# Recognition of a tyrosine-bearing loop on a GntR family regulator

A tyrosine on a surface loop lay at the centre of this binding site, with side chains from two binder helices gathered around it. It belonged to a GntR family transcriptional regulator from Carnobacterium, the regulator of bglA, which was the target of an 84-residue minibinder. All structures and binding changes described here were computed, and none was measured at the bench.

Target sequence: MRKYRLVADQLLEEITHGKYKNELRLPTEEDLIVAYSVSKSTLRNAIDVLVDKSILYRVQGSGIYIRKPIYPDTITINSIKGFKEEFKNKKIHSKVIKLEQVEADAEISFKLQCEIGTPVYFVNRIRYVENEPFSIEYSYFNKNIIPYLGKEIAEKSIYNYIENDLNLSIGFADKYISVEKLSKIDSDHLQLNESDPSMVTEETVFLSNGKVFNHSKVIHNYKYAKFFALAKNR

Starting binder: SREPRRLVEKFRRLAEYVEERSRRFDGESAEQLRDFAEFLRVQAEKYEADAGDDGAADQIRRSLERAFELLVAIFREIEARARR

The two are predicted to dock like this:
């Protein structure tokens, strides 16, 4: 990993949970260079990463300022993150309802953009945040790309396994968001009522080489799920 | 350095061990072990292609340690399945 990326990650942590969490303005670049013991160019590149993400903005003649979204604990729509990364400062756990191998039928083949009969892992999980049922996931993984997916992996971060254990590069995702009424099964798992509303996300996830490896449908608990998207004007 | 190449060979030997052990099981347990052996072979091929320096050795060593952790978890699942 490049040094400026490490510095950007460290600075983001200080902004979110550390010594800058209640600040609207960062120390000067000179002060930050000293604090991080890095070159001027490394620090500027790190700041530029956060400016490009609209976490920071520069005001000419005044300094570097921190943008503070008003709602915490949101699901970021325009990024690809595993559940653990999305809620890394919360107590999270997952319960695997089902993990099995199936052959792609027409629907699965359409969703994964693969041949009918392709071996596929199906994963059904309940995701918890602070011991509350937060979401239910119905996921398909192309087994020709992911040769092994076991219960220990499914109880933790599957994306971390894909990137760090399989050394695959996740590239991009198509995300579709809708509202549905909860089925009896989903409402029972979420400790809600049948027909209660749910924000539903459906994702097709691609490796950097353009191959689809995953399709997931996530049913969210309406009492807790809040979605965030940063929209930039040109 | 020869260390990344040695570690890749350990991956391959682990895959062979797992494949052999799979023959002592049937059904879901055998399939799980065969799938894990394939994972190990795929990783060995990737690491062999990138086995160029001592930085590679550290990554491969950590990956091998992780593979042993996964294998322990697999045998626990197999043991639990046998008790049912």
């Amino acid at each position: 990993m490049r040094k400026y990326r490490l510095v950007a990650d460290q600075l983001l942590e200080e902004i979110t949970h550390g010594k800058y969490k209640n600040e609207l303005r960062l120390p000067t670049e000179e002060d930050l260079i000293v604090a991080y013991s890095v070159s001027k160019s490394t620090l500027r590149n790190a700041i530029d990463v956060l400016v490009d993400k609209s976490i920071l903005y520069r005001v000419q003649g005044s300094g570097i300022y921190i943008r503070k979204p008003i709602y915490p604990d949101t699901i970021t729509i325009n990024s690809i993150k595993g559940f653990k990364e999305e809620f890394k400062n919360k107590k999270i756990h997952s319960k695997v309802i089902k993990l099995e191998q199936v052959e792609a039928d027409a629907e699965i083949s359409f969703k994964l953009q693969c041949e009918i009969g392709t071996p596929v892992y199906f994963v059904n999980r309940i995701r918890y945040v602070e011991n509350e049922p937060f979401s239910i996931e119905y996921s398909y993984f192309n087994k020709n790309i992911i040769p092994y997916l076991g219960k220990e992996i499914a109880e933790k971060s599957i994306y971390n396994y894909i990137e760090n254990d399989l050394n695959l590069s996740i590239g991009f995702a198509d995300k579709y968001i809708s509202v549905e009424k909860l089925s009896k099964i989903d409402s029972d798992h979420l400790q809600l009522n049948e027909s209660d509303p749910s924000m539903v996300t459906e994702e097709t996830v691609f490796l950097s080489n353009g191959k689809v490896f995953n399709h997931s449908k996530v049913i969210h608990n309406y009492k807790y799920a809040k979605f965030f998207a940063l929209a930039k004007n040109r | 350095s020869r260390e990344p190449r040695r570690l890749v060979e350990k991956f391959r030997r682990l895959a062979e061990y797992v494949e052999e052990r799979s023959r002592r099981f049937d059904g879901e347990s055998a399939e799980q072990l065969r799938d894990f052996a394939e994972f190990l072979r795929v990783q060995a091929e990737k690491y062999e292609a990138d086995a160029g320096d001592d930085g590679a050795a550290d990554q491969i060593r950590r990956s091998l340690e992780r593979a042993f952790e996964l294998l322990v978890a697999i045998f626990r699942e197999i043991e639990a399945r046998a008790r049912r």

The tyrosine, target Y148, was surrounded by binder residues Q32, F36 and F39 from helix 2 and I74 from helix 3. Helix 2 continued towards target L166 and N167, while R66 on helix 3 paired with the target's E152 and D165. Every residue numbered above 100 belongs to the target. Each candidate was made from the baseline, the best design up to that point, and compared with it.

## Helix 3 beside target K151 and E152

The mutation E77R pushed predicted binding sharply downward. Binder E77 had only grazed target G150, K151 and E152, whereas the arginine lay against K151 and formed a salt bridge with E155. Replacing a negative charge with a positive one beside a lysine may have cost more than the new pairing returned.

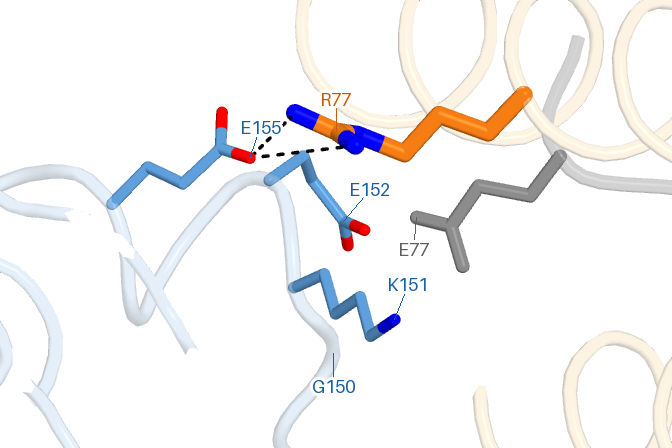
E77R near target G150, K151, E152 and E155, with the old side chain in gray, the new one in orange and target residues in blue. The close-ups each come from a single predicted structure, whose polar contacts are dashed; the text counts only contacts that most of the models share.

For A73G, the computed call was that binding fell steeply. The methyl group of binder A73 had rested on target E152, which glycine scarcely reached. Glycine also tends to destabilize helices, so both lost packing and a looser helix 3 were plausible causes.

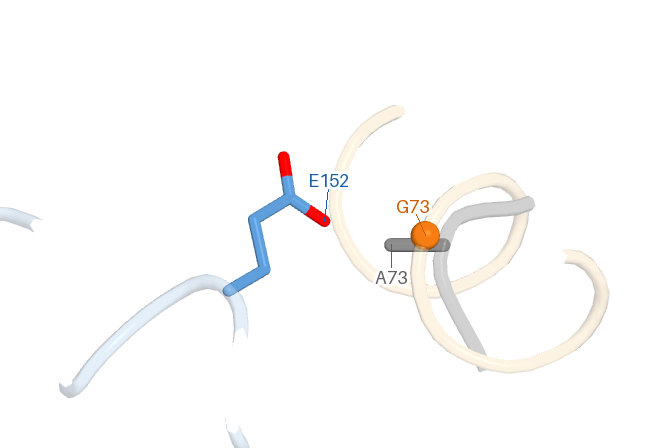
A73G opposite target E152.

The pair E38D and E77Q was predicted to reduce affinity. On helix 2, the shorter aspartate gave up most of the contact that E38 had made with target P147. On helix 3, Q77 gained a hydrogen bond to target E152 but carried no charge to complement K151. Either mutation could have been responsible.

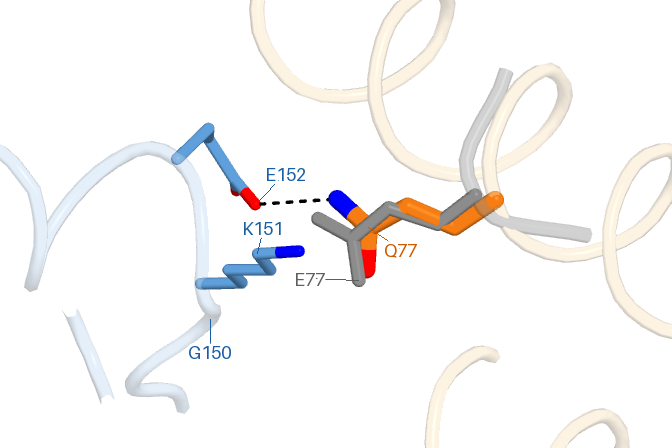
E77Q beside target G150, K151 and E152.

After A56Q with E77R, modelled binding to the target was reduced. Position 56, on helix 3, made no lasting target contact as either residue. R77 again paired with target E155 and lay against K151 and E152, its charge close to that of the lysine, while binder R66 gained a hydrogen bond to the backbone of target N164. The loss was milder than with E77R alone, though no direct contact of Q56 explained why.

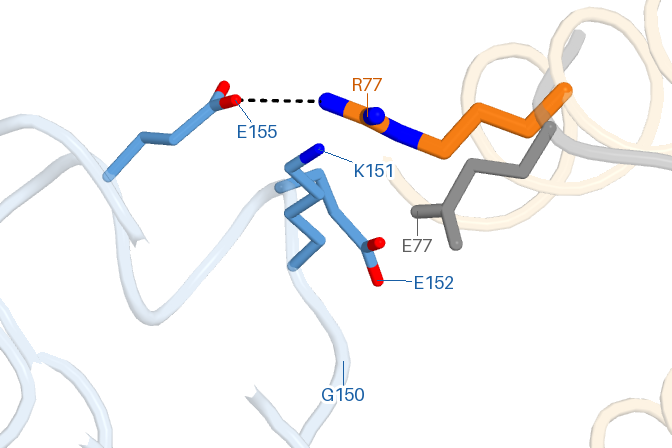
E77R among target G150, K151, E152 and E155.

## Around target Y148 and its polar border

Together, D35I and Q43Y drove predicted binding far downward. On helix 2, D35 had formed hydrogen bonds with target Q101 and Y121 and a salt bridge with K143. Q43 had bonded to the backbone of target D165 and leaned on L166. The candidate could not be placed reliably, so a hydrophobic residue among polar partners and an oversized ring both remained possible explanations.

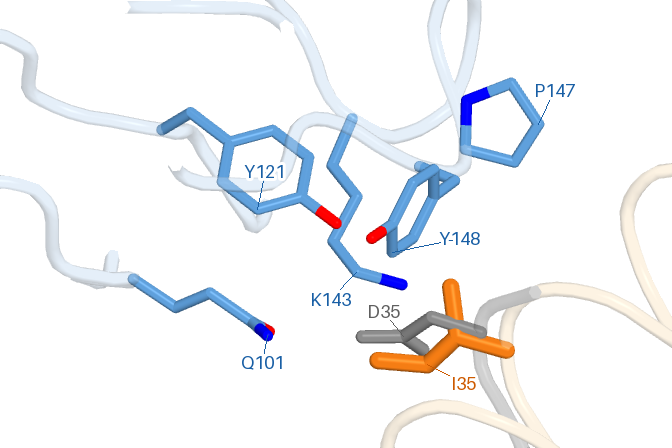
D35I with target Q101, Y121, K143, P147 and Y148.

The call for F36T with Y47W was a large drop in expected binding. Binder F36 had lain against target Y148, and Y47, further along helix 2, had hydrogen-bonded to target N167. Threonine offers much less packing surface, and tryptophan lacks the tyrosine hydroxyl. Both contacts may have suffered, but no dependable complex emerged to show it.

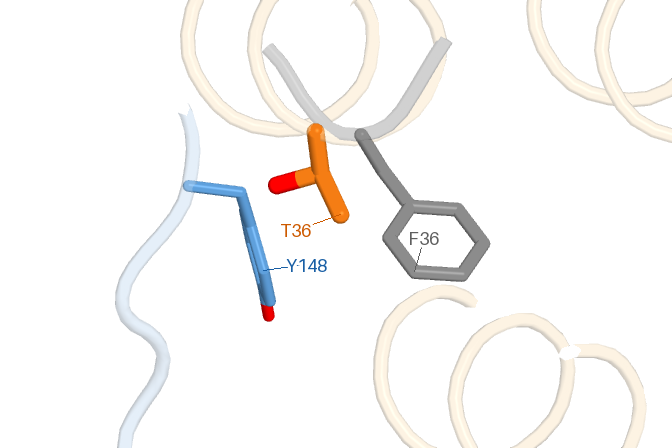
F36T beside target Y148, with the candidate laid onto the baseline's pose.

D35I combined with Q59S was rated strongly affinity-reducing in the prediction. Binder Q59, on helix 3, had only brushed target N167, whereas D35 had engaged Q101, Y121 and K143. The new binding geometry was uncertain. Suspicion fell on isoleucine, whose side chain cannot form hydrogen bonds, although it had not been tested alone.

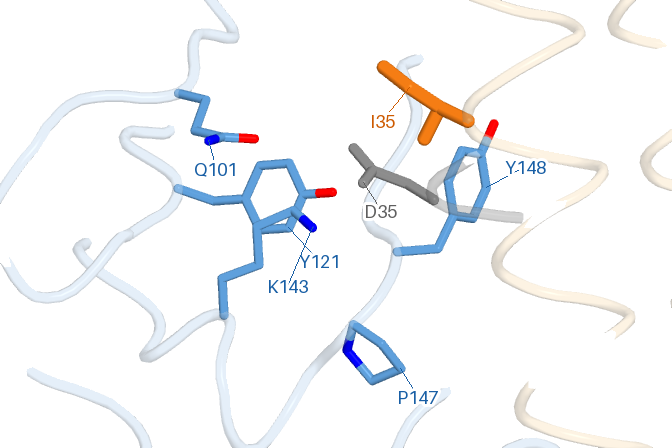
D35I and the surrounding target residues Q101, Y121, K143, P147 and Y148.

Computed binding after F36Y and A73V was greatly reduced. Both mutations enlarged side chains already touching the target, F36 at Y148 and A73 at E152, and valine also suits a helix less well than alanine. Crowding was a reasonable inference, though there was no trustworthy structure to confirm it.

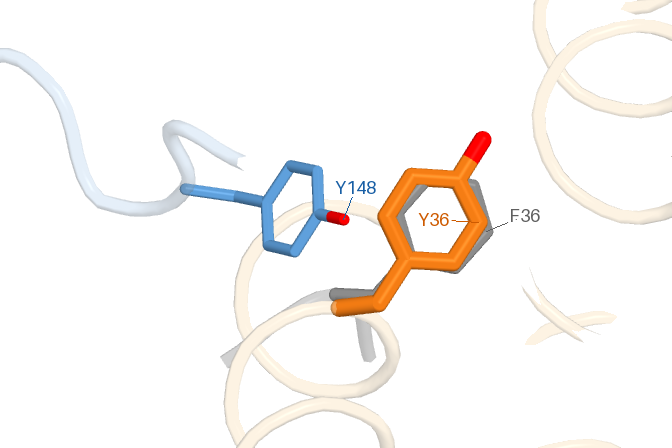
F36Y next to target Y148.

R66T with E77Y sent predicted binding steeply downward. Binder R66 had formed salt bridges with target E152 and D165, which a short, neutral threonine could not reproduce. Tyrosine replaced the lightly engaged E77 near target K151. The candidate's position on the target was unresolved, and the two effects could not be separated.

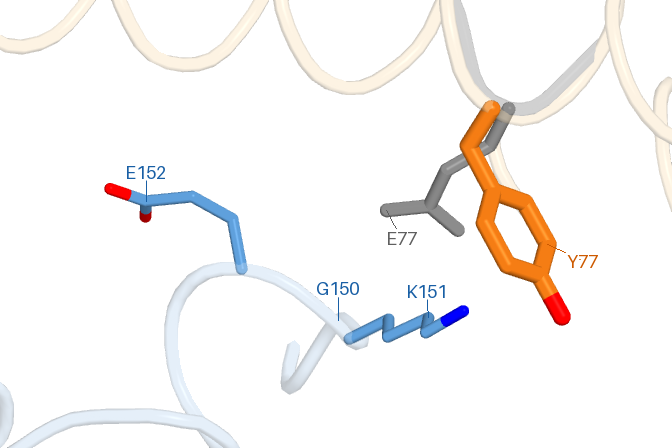
E77Y near target G150, K151 and E152, with the candidate laid onto the baseline's pose.

For Q32D with F36A, the modelled verdict was much weaker binding. Both original side chains had pressed against target Y148, and Q32 had also hydrogen-bonded to it. Shortening them together probably stripped away much of the tyrosine's cover, although no reliable arrangement was found. The starting design remained the baseline.

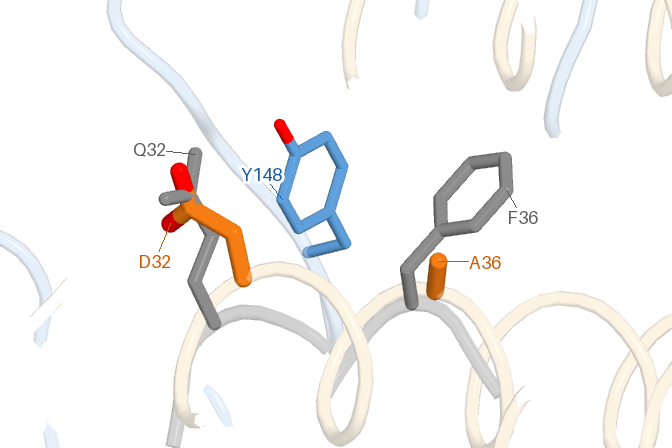
Q32D and F36A around target Y148.

The pair D35S and G55E was predicted to enhance affinity. S35 hydrogen-bonded to target K143, giving up the aspartate's salt bridge and its bonds to Q101 and Y121, and binder F39 gained contact with target P147. Position 55 had no persistent target contact before or after. A small polar residue may have let helix 2 settle more comfortably, or replacing glycine may have steadied helix 3. Neither mutation could be credited alone, and both were carried into the new baseline.

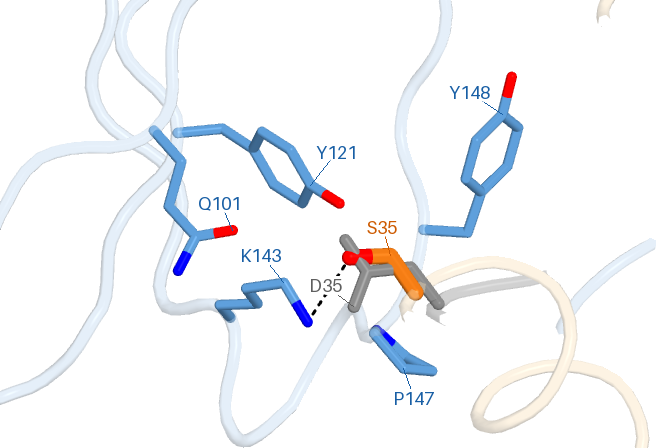
D35S with target Q101, Y121, K143, P147 and Y148.

## The flanks at target K151 and L166

On this baseline, E77R pushed expected binding far downward. Here binder E77 had rested against target K151 and hydrogen-bonded to its backbone. The arginine touched K151 and E152 and paired with E155, but the backbone bond disappeared, as did the salt bridge from binder R66 to target E152. A peripheral ion pair appeared to have been gained at the expense of a more useful one.

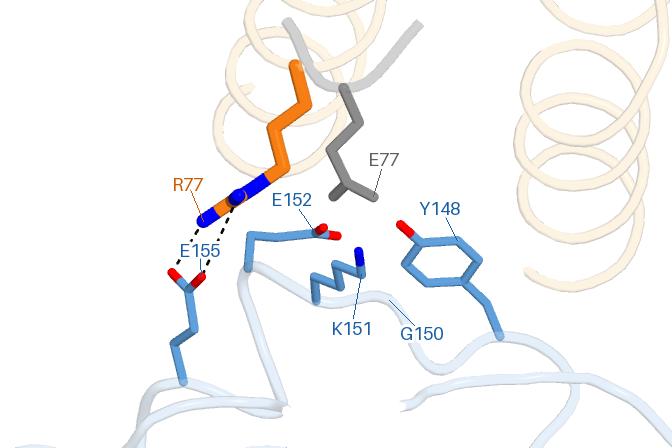
E77R with target Y148, G150, K151, E152 and E155.

The computed call for Q43M was that binding rose. Methionine lay against target D165 and L166, giving up the glutamine's hydrogen bond to the D165 backbone. A bond that binder Q59 made to target N167 in the baseline was also lost. A flexible, nonpolar side chain probably suited the leucine surface well enough to outweigh these bonds, for which water competes. Q43M was carried forward.

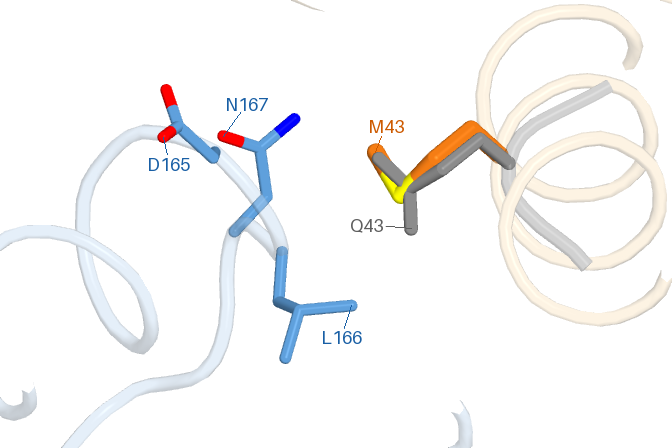
Q43M against target D165, L166 and N167.

K46R together with E77R was predicted to be strongly affinity-reducing. On helix 2, R46 kept the lysine's hydrogen bond to the backbone of target L166 and added contact with L168. R77 met target K151, E152 and E155 as before, and binder R66 again lost its bridge to E152. The resemblance to E77R alone implicated that mutation and left the value of K46R unknown.

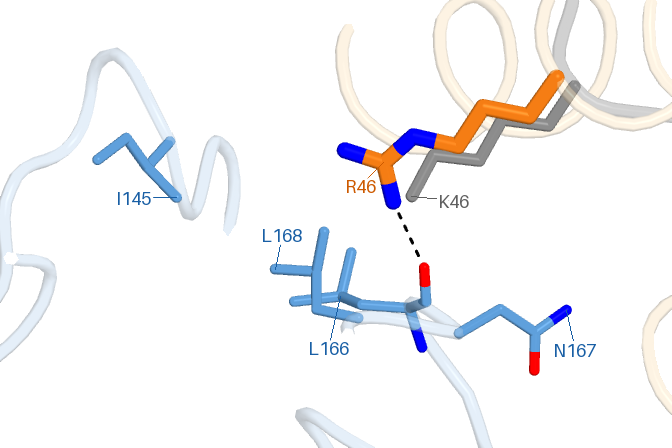
K46R near target I145, L166, N167 and L168.

## The face of helix 3

After A67L and E77R, modelled binding was much reduced. Binder A67 had made no steady target contact, and leucine only skimmed D165, while R77 lay on target E152 and paired with E155. Contacts shifted widely: binder Q32 bonded to E152, S35 met Y148 and V42 met P147, but the links from S35 to K143, E38 to P147 and R66 to E152 were lost. This suggested a less favorable seating, in which the leucine's share was unclear.

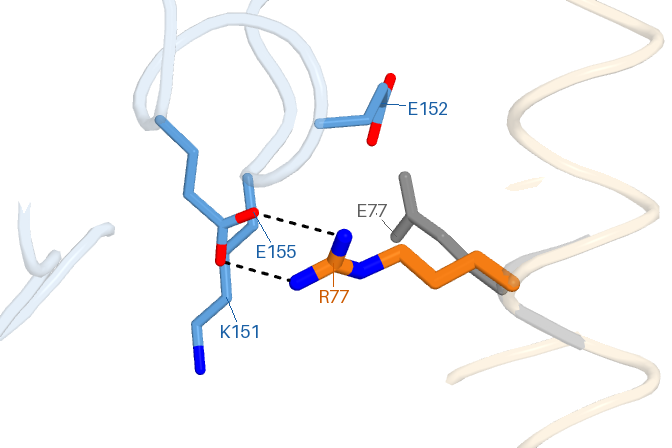
E77R beside target K151, E152 and E155, with the baseline binder laid onto the candidate's pose.

I74V left predicted binding essentially where it was. The smaller valine still lay against target Y148, and binder E77 gained closer contact with target K151. One carbon fewer seemed tolerable here but offered no clear advantage, so the baseline kept isoleucine.

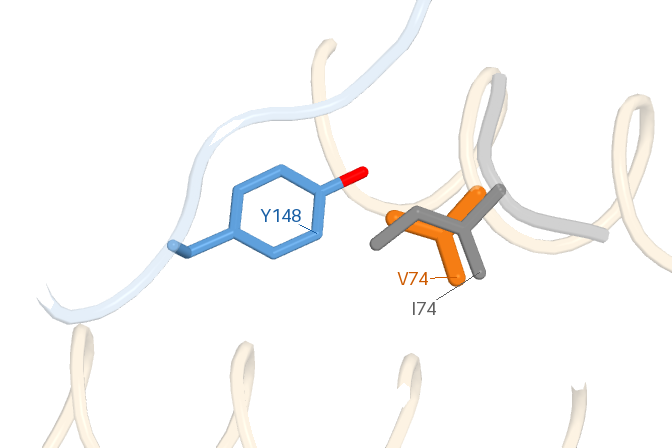
I74V against target Y148.

## What the site favored

The best design carried D35S, Q43M and G55E. It was predicted to bind better than the starting design, and its interface was modelled with confidence.

Final binder: SREPRRLVEKFRRLAEYVEERSRRFDGESAEQLRSFAEFLRVMAEKYEADAGDDEAADQIRRSLERAFELLVAIFREIEARARR

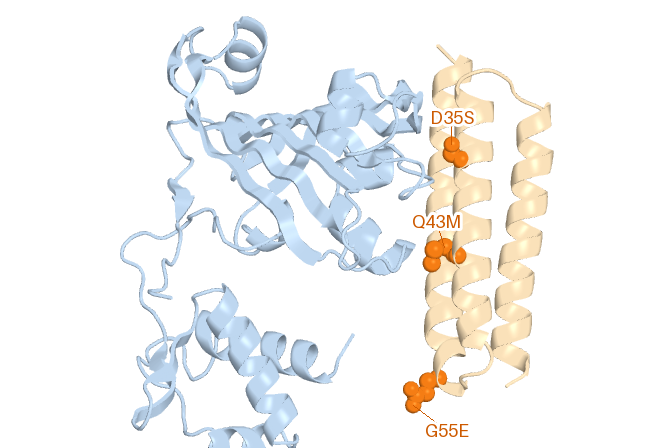
The whole final complex, with the target in pale blue, the binder in pale orange and the side chains changed by D35S, Q43M and G55E as orange spheres.

The predictions favored a close-fitting enclosure for target Y148, built from a hydrogen-bonding Q32, aromatic F36 and F39, and isoleucine or valine at binder position 74. Nonpolar contact extended from F39 to target Y161 and L166, and from L70 to target I153. Methionine at position 43, beside L166, was the only gain traced to a single mutation.

Around this core, the favored design placed a small, polar S35 by target K143, introduced together with E55 away from the interface. It retained E38 against P147, K46 and Y47 as hydrogen-bond partners for the loop at L166 and N167, a positive R66 between E152 and D165, and a compact A73 against E152.

The predictions argued most directly against glycine at binder position 73 and arginine at 77, where glutamate remained preferred. Isoleucine at 35 and the replacements tried at 32, 36 and 66 also fared badly, though only in pairs. Added contacts at the edge were no guarantee of stronger predicted binding, especially when an established salt bridge was lost along the way.